# Fitting a minibinder to an SMI1/KNR4 family protein

How can one small protein satisfy a surface that mixes acidic side chains, bulky tryptophans, aliphatic patches and exposed loop backbone? Covering the nonpolar groups is favorable, but every polar group that loses its water needs a new partner. This is the problem posed by a site on an SMI1/KNR4 family protein from Flavobacteriaceae. All structures and binding effects here are computed, not measured in a laboratory.

Target sequence: MGNLPATEKEIAETEIRLGIKLPADYKEFLKIANGYPTYNDAVEPSFEKINQIEYLKNFDPDMIKIWSQKQTEDIGKELNKSIIVAGKQEEQWFLLIPPTDKNDKWKYWKFASWIPGEIEYKNLTEYFLDTINGIE

Starting minibinder: QKKVKFTKEELELIEELIAEAEEHFPDDPELLKYGYTVYNNWKYKIEKGIKVSERSSERFHSLLKSFYKELKEKLKKKQ

The predicted pose of the binder on its target:
């Protein structure tokens, strides 16, 4: 079961595997719940266990190919850098996008078939607050 | 849970709407990007053989209807 907190060791092993330091708020979330299933995967994606997150380009290169065409190339470039952290077996995804420039921040994207492109959040708190307000 | 399959016929309709948008509004990047986001979502599901819940299908068809309505409204104003 994936509801126990992630350990510091598990997080560090994933950062080594991915070759990148994950954002602090996401790591704090993992220490609360490592893996977080949702009641309705058609609305909000289930968060993956820390050892199951991976670069989207390795998980689903066809998504990158499709979104790198014509008027959506800007989205495709971001998807190519992204790490999928939720929804790997569901109808929608949550993605973390590492900064390219030292002055840039991590991007937090919800990516679903009923959204034209992406919804971008400032951080995880903003995302969770949005899901609470939209559940009604 | 009942799953719904996306069809190639629906994708062809989306292609026709995008072609119309490109013909009449080639300098409207928001309209064109919206059309292509609808297309990309549909194409992905067909290529992957993905079926979705009825709710997701309804939401997605609503997205297509919104694109159609916006395009038709812009065409009326152009006249």
């Amino acid at each position: 079961m994936g509801n126990l907190p992630a350990t510091e060791k598990e997080i560090a092993e994933t950062e080594i595997r991915l070759g990148i330091k994950l954002p602090a708020d996401y790591k704090e979330f993992l220490k609360i719940a490592n893996g977080y299933p949702t009641y309705n995967d058609a609305v909000e994606p289930s968060f993956e266990k820390i050892n199951q997150i991976e670069y989207l380009k390795n998980f689903d290169p066809d998504m990158i190919k499709i979104w790198s065409q014509k008027q959506t190339e800007d989205i495709g470039k971001e998807l190519n850098k992204s790490i999928i952290v939720a929804g790997k077996q569901e109808e929608q995804w949550f993605l973390l996008i590492p900064p390219t420039d030292k002055n840039d921040k991590w991007k937090y994207w919800k990516f679903a078939s009923w959204i034209p492109g992406e919804i971008e959040y400032k951080n995880l708190t903003e995302y969770f607050l949005d899901t609470i307000n939209g559940i009604e | 849970q009942k799953k719904v399959k996306f069809t190639k016929e629906e994708l062809e309709l989306i292609e026709e709407l995008i072609a119309e948008a490109e013909e009449h509004f080639p300098d409207d990047p928001e309209l064109l990007k919206y059309g292509y986001t609808v297309y990309n979502n549909w194409k992905y599901k067909i290529e992957k053989g993905i079926k979705v819940s009825e709710r997701s299908s309804e939401r997605f068809h609503s997205l297509l209807k919104s694109f159609y309505k916006e395009l038709k409204e812009k065409l009326k104003k152009k006249q």

The 79-residue binder meets the target mainly through helix 2, helix 3 and the loop between them. Each mutant is made from, and compared with, the best design so far, called the reference. Target residues are always labelled as such; all others belong to the binder.

## 1. K48→I + S53→M + R55→L

K48, in helix 2, forms salt bridges with target D60 and D62. The backbone of loop residue S53 hydrogen-bonds to target E91, and R55, in helix 3, grazes target N40 and V43. What happens when all three become hydrophobic?

Prediction: Binding is expected to weaken greatly, and no reliable bound arrangement emerges. Removing polar partners from acidic groups is a plausible cause, though the three effects cannot be separated. The starting design remains the reference.

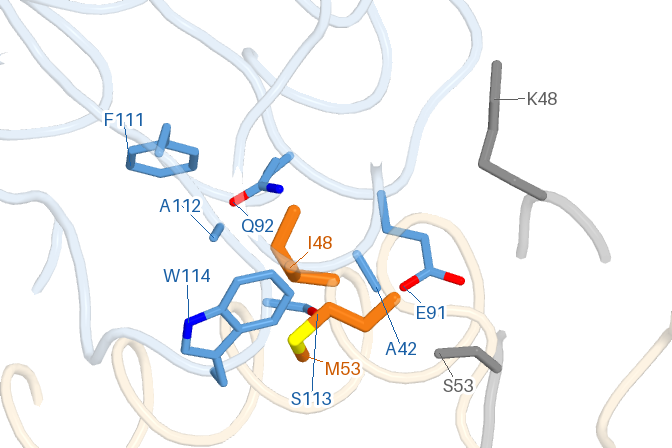
K48→I and S53→M overlaid on the reference pose, with old side chains gray, new ones orange and target residues, including E91, S113 and W114, blue. Throughout, dashed lines are the polar contacts of just the one model drawn; the text follows the consensus of the predictions, so the two can differ.

## 2. S56→N + L63→N

In helix 3, S56 hydrogen-bonds to target E91, while L63 rests against target W114 and P116. How do two asparagines fare?

Prediction: The pair is predicted to strengthen binding and becomes the reference. N56 keeps the bond to target E91, adds one to the backbone of target A42 and touches target W114. N63 bonds to the backbone of target W114 while still contacting target P116, and R55 gains a salt bridge with target E136. Amides probably suit these loops because they can satisfy exposed backbone groups.

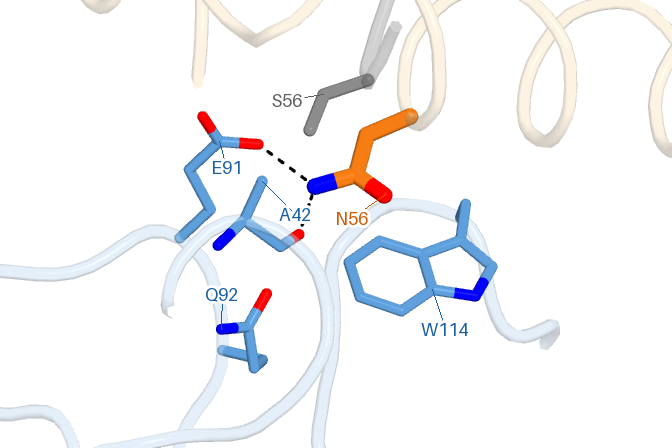
S56→N with target A42, E91, Q92 and W114.

## 3. Q1→L

Q1, at the amino terminus, only brushes target D41 and A42. Does leucine make a difference?

Prediction: Computed binding is essentially unchanged, so the reference stays. L1 makes no lasting contact, and the bridge from R55 to target E136 disappears, suggesting that neither the terminus nor that bridge contributes much.

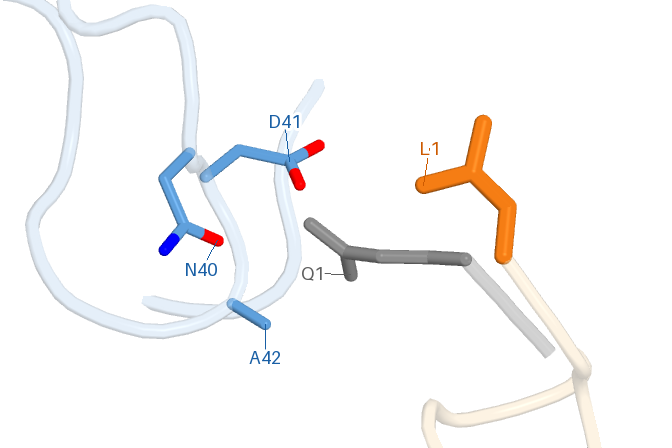
Q1→L with target N40, D41 and A42.

## 4. E47→L

E47, in helix 2, makes glancing contact with target I66. What follows from exchanging its carboxylate for a hydrocarbon?

Prediction: The mutation is predicted to strengthen binding and is carried forward. L47 lies against target D62 and V52 now meets target E91, although R55 loses its bridge to target E136. Leucine likely adds packing while removing a negative charge from beside an acidic patch.

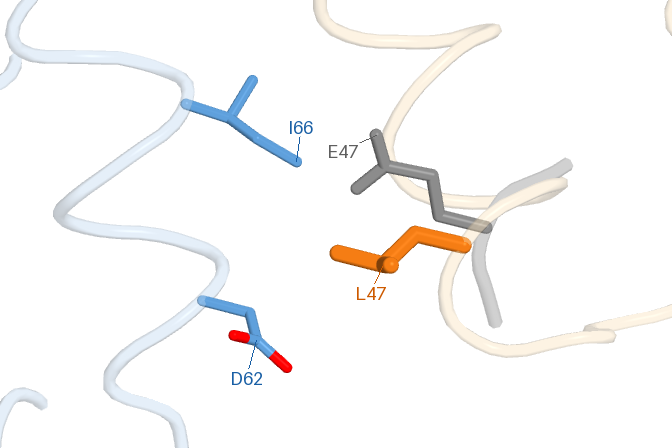
E47→L with target D62 and I66.

## 5. R59→K + H61→S

Both positions are in helix 3, where R59 leans on target W114 and H61 has no persistent target partner. What do lysine and serine change?

Prediction: Modelled binding stays about the same, and neither mutation is kept. K59 still contacts target W114, S61 stays clear of the target, and N41 gains a hydrogen bond to the backbone of target I115. Lysine's long chain seems able to stand in for arginine's against the indole ring.

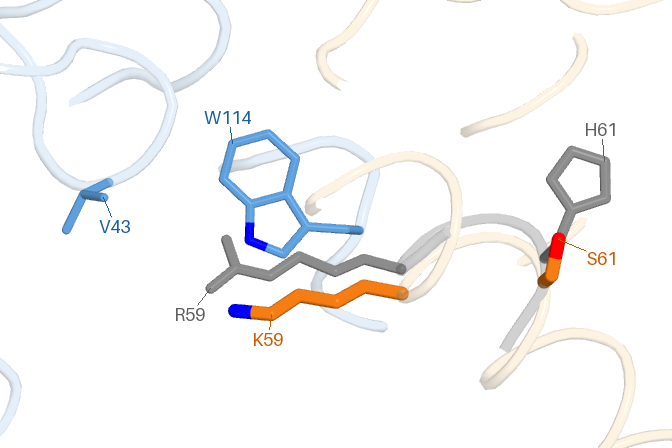
R59→K + H61→S with target V43 and W114.

## 6. Y44→I

Y44, in helix 2, hydrogen-bonds to target D60 and nestles among target D60, M63, I66 and W93. How does isoleucine compare?

Prediction: It is predicted to weaken binding greatly, so Y44 stays. I44 reaches target M63 and I66 but loses target D60 and W93. This spot appears to favor both a ring that spans the nonpolar patch and a hydroxyl for the acid at its edge.

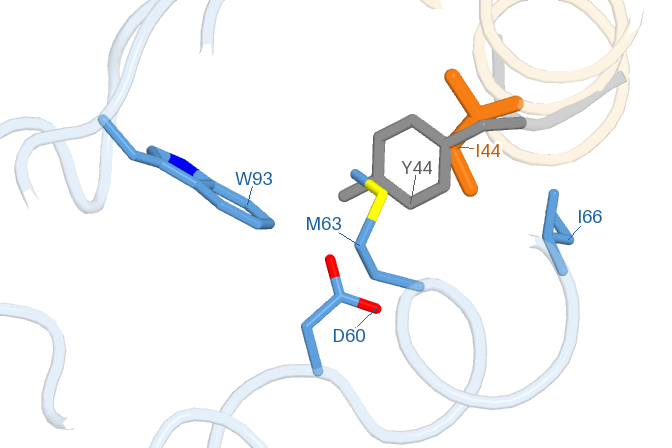
Y44→I with target D60, M63, I66 and W93.

## 7. S53→A

In the reference, loop residue S53 hydrogen-bonds to target E91 through both backbone and side chain. What does deleting its hydroxyl do?

Prediction: A large weakening of binding is predicted, and the mutant cannot be placed on the target with confidence. Alanine retains the backbone, so the hydroxyl probably matters, either by holding target E91 or by shaping the binder's loop. S53 is retained.

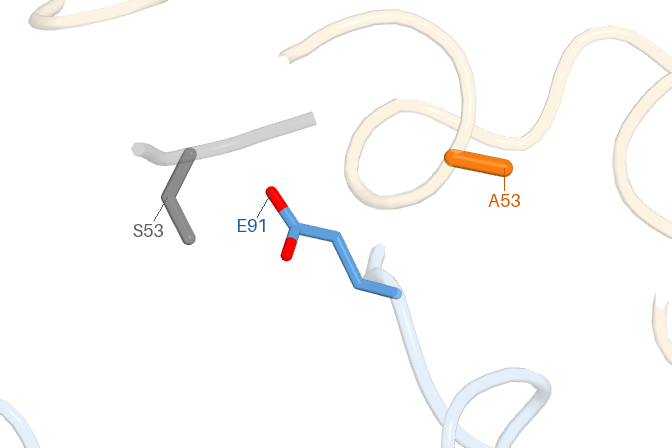
S53→A overlaid on the reference pose, with target E91.

## 8. N41→Y + S53→K + R55→Y

N41, in helix 2, touches target S113 and bonds to its backbone. S53 bonds to target E91, and R55 now lies against target V43. How does the site receive two tyrosines and a lysine?

Prediction: Together they are expected to weaken binding severely and are dropped. Y41 contacts target S113 and W114 without the hydrogen bond, while K53 and Y55 find no stable partners. K3 loses its salt bridge to target E91, and N63 its bond to the backbone of target W114. The added bulk may displace the polar network, and a positive charge near a glutamate does not guarantee a salt bridge.

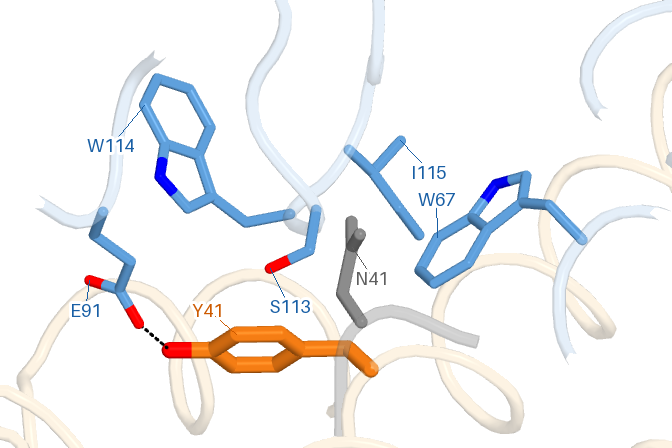
N41→Y with target W67, E91, S113, W114 and I115.

## 9. Y68→I

Y68, in helix 3, has no sustained contact with the target. What is the effect of isoleucine here?

Prediction: No appreciable change in binding is predicted, and the reference stands. I68 also stays off the target, which likely explains why a swap that is costly at position 44 is tolerated here.

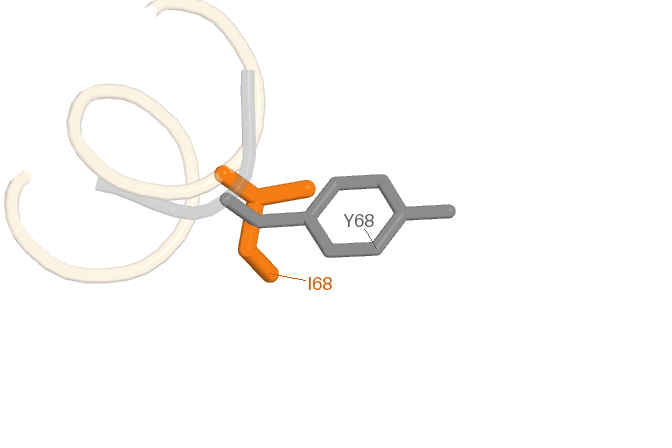
Y68→I, with no target residue near enough to draw.

## 10. R59→K + S62→D

R59 rests on target W114, while S62, a turn further along helix 3, makes no regular target contact. What happens when lysine is paired with this aspartate?

Prediction: This mutant is predicted to strengthen binding and becomes the reference. K59 still meets target W114, the binder's D62 has no steady partner on the target, and V52 loses contact with target E91. These contacts do not explain the gain. Since R59→K brings no benefit alongside H61→S, the aspartate or the pairing may be responsible, perhaps by stabilizing the helix.

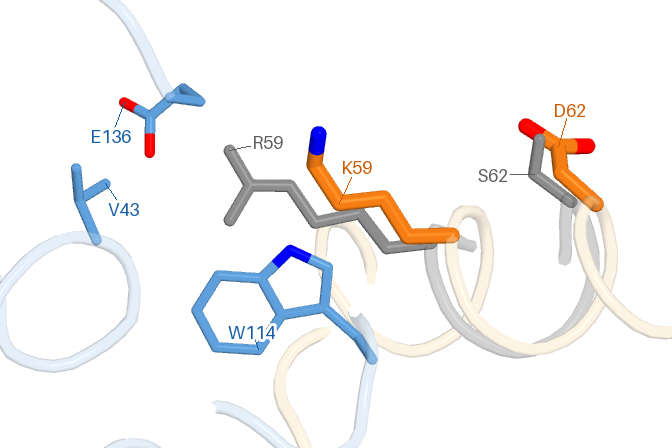
R59→K + S62→D with target V43, W114 and E136.

## 11. T37→S + K45→P + K76→A

In helix 2, T37 sits against target W67 and P116, and K45 skims target E91 and S113. K76, in helix 3, has no lasting target contact. What do serine, proline and alanine do together?

Prediction: They are predicted to strengthen binding greatly, and all three are carried forward. S37 keeps threonine's partners, while P45 and A76 do not engage the target. N41 gains a bond to the backbone of target I115, L47 reaches target I66 and K48 settles against target D62, though L32 leaves target Q71. Helix 2 may be seating itself better, but no single mutation can take the credit.

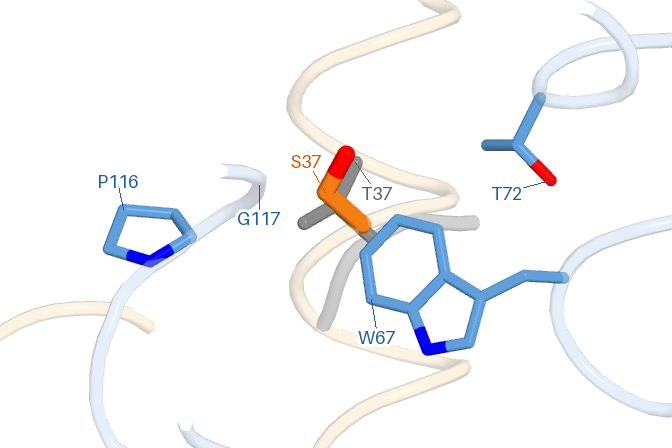
T37→S with target W67, T72, P116 and G117.

## 12. K33→S + S37→F + N63→F

K33, in helix 2, forms a salt bridge with target D74 and touches target I75. S37 meets target W67 and P116, and N63 contacts that proline while bonding to the backbone of target W114. What comes of a serine and two phenylalanines?

Prediction: Modelled binding weakens sharply, with no dependable complex, and the reference holds. The rings may crowd target P116, and the new side chains can supply neither the salt bridge nor the backbone hydrogen bond.

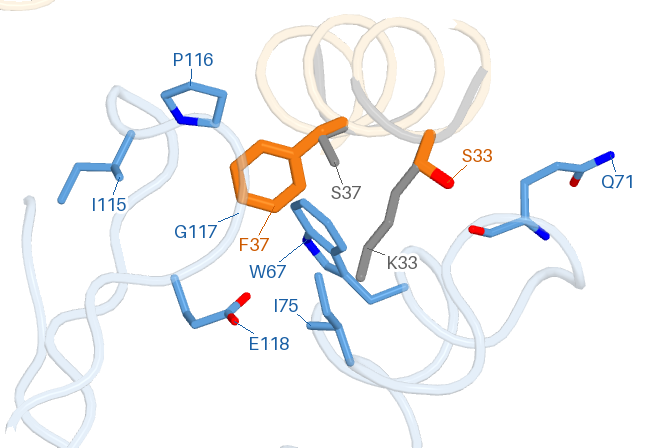
S37→F and K33→S overlaid on the reference pose, with target residues including W67, I75 and P116.

## 13. K43→T + I50→L

K43, in helix 2, lies along target I66, and loop residue I50 has no consistent target contact. How do threonine and leucine perform?

Prediction: They are expected to weaken binding greatly and are not kept. With no trustworthy pose, the cause is uncertain. Short, β-branched threonine may miss target I66 or strain the helix, and leucine may alter how the loop folds.

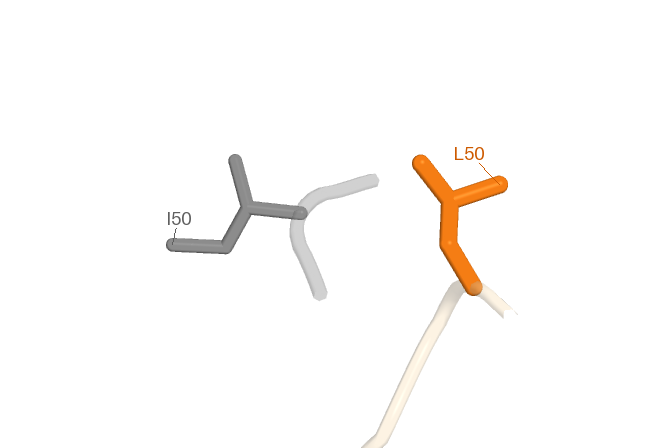
I50→L overlaid on the reference pose, with no target residue near enough to draw.

## 14. E22→N + S37→P + N40→Q

E22, in helix 1, grazes target Q71, and S37 contacts target W67 and P116. The binder's N40, in helix 2, fits against target I66 and W67 and hydrogen-bonds to target Q69 and T72. What results from changing all three?

Prediction: Binding is predicted to weaken greatly, leaving no credible bound structure, so the reference is unchanged. Proline may distort this stretch of helix 2, and glutamine's extra methylene may push the amide past its partners.

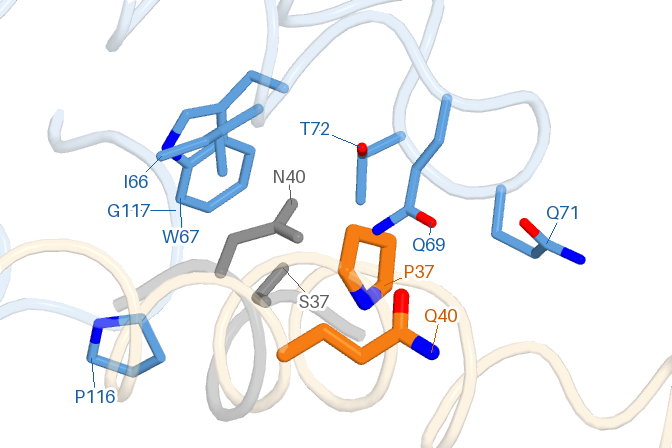
N40→Q and S37→P overlaid on the reference pose, with target residues including W67, Q69, T72 and P116.

## 15. Y36→N + K51→N + N56→L

Y36, in helix 2, covers target Q69 and Q71, and loop residue K51 brushes target E91. N56 bonds to target E91 and touches target W114. How does this mutant compare?

Prediction: It is predicted to weaken binding and is set aside. N36 only skims target K70, Q71 and T72, and N51 has no stable contact. L56 presses on target E91 without a hydrogen bond. Lost aromatic packing and a less satisfied carboxylate probably outweigh the contact L32 regains with target Q71.

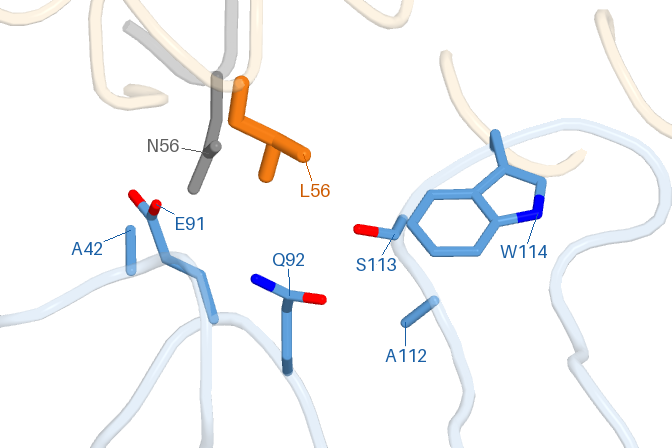
N56→L with target residues including A42, E91 and W114.

## 16. Y39→R + F60→I

Y39, in helix 2, just reaches target Q69, while F60, in helix 3, lies on target S113 and W114. What follows when both rings are replaced?

Prediction: Computed binding weakens, and the reference is kept. R39 lightly touches target Q69 and Q71, and I60 retains phenylalanine's partners, so the contacts offer little explanation. A flat ring may simply fit target W114 better than a branched chain does.

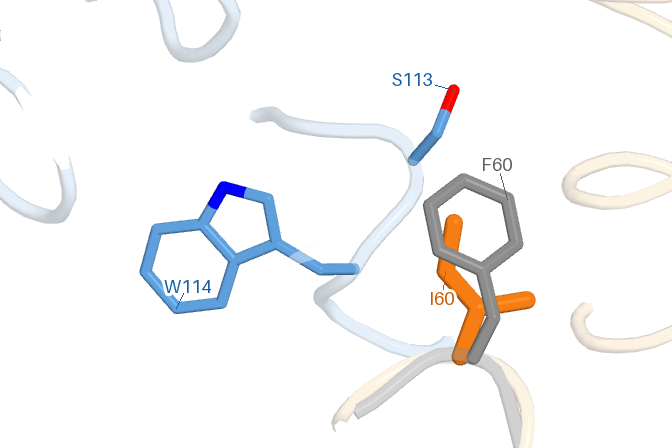
F60→I with target S113 and W114.

## 17. L47→M + V52→L + F60→Y

L47 contacts target D62 and I66, loop residue V52 grazes target E91, and F60 meets target S113 and W114. What do three conservative mutations do?

Prediction: They are predicted to weaken binding greatly and are discarded. Each new residue keeps its predecessor's partners, but K3 loses its salt bridge and S53 its side-chain bond to target E91. N56 gains packing against that glutamate, and R55 leaves target V43. Small changes in shape may shift the binder enough to disturb the network around target E91.

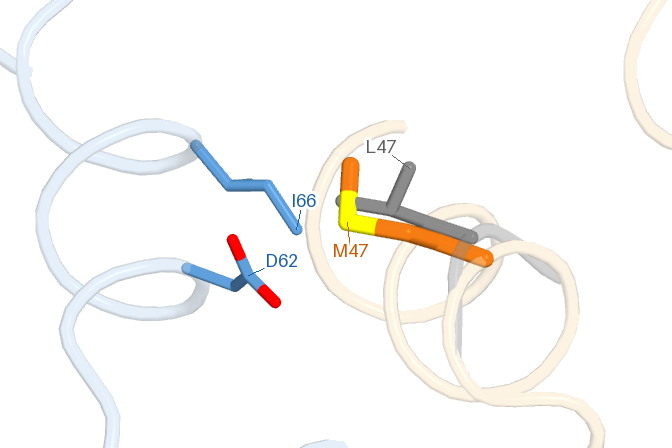
L47→M with target D62 and I66.

## What this target wants from a binder

The best design is mutant 11, which is predicted to bind far more strongly than the start. It carries T37→S + K45→P + E47→L + S56→N + R59→K + S62→D + L63→N + K76→A.

Final sequence: QKKVKFTKEELELIEELIAEAEEHFPDDPELLKYGYSVYNNWKYPILKGIKVSERNSEKFHDNLKSFYKELKEKLAKKQ

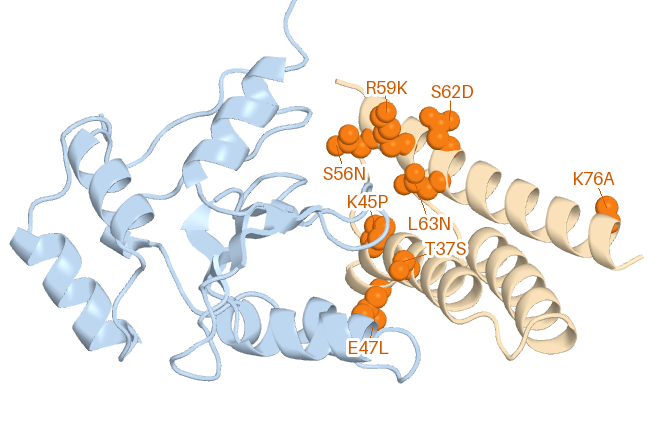
The final complex, with the target pale blue, the binder pale orange and side chains that differ from the start as orange spheres.

The clearest lessons come from single mutations. The predictions favor tyrosine at 44, spanning target D60, M63 and I66; serine at 53, hydrogen-bonded to target E91; and leucine rather than glutamate at 47, beside target D62.

Combined mutations and modelled contacts support the rest more tentatively. They favor lysines at 3, 33 and 48 facing the target's acids, and asparagines at 40, 41, 56 and 63 bonding to its polar side chains and loop backbone. Packing appears best served by a small residue at 37, tyrosine at 36, phenylalanine at 60 and long side chains at 43 and 59. P45, the binder's D62 and A76 accompany predicted gains without steady target contacts, so any contribution is probably indirect.

The predictions argue against stripping polar partners from target D60 or E91 and, less directly, against bulky rings at 37, 41 or 63 and proline at 37. Even conservative mutations deserve caution when they disturb the bonds around target E91.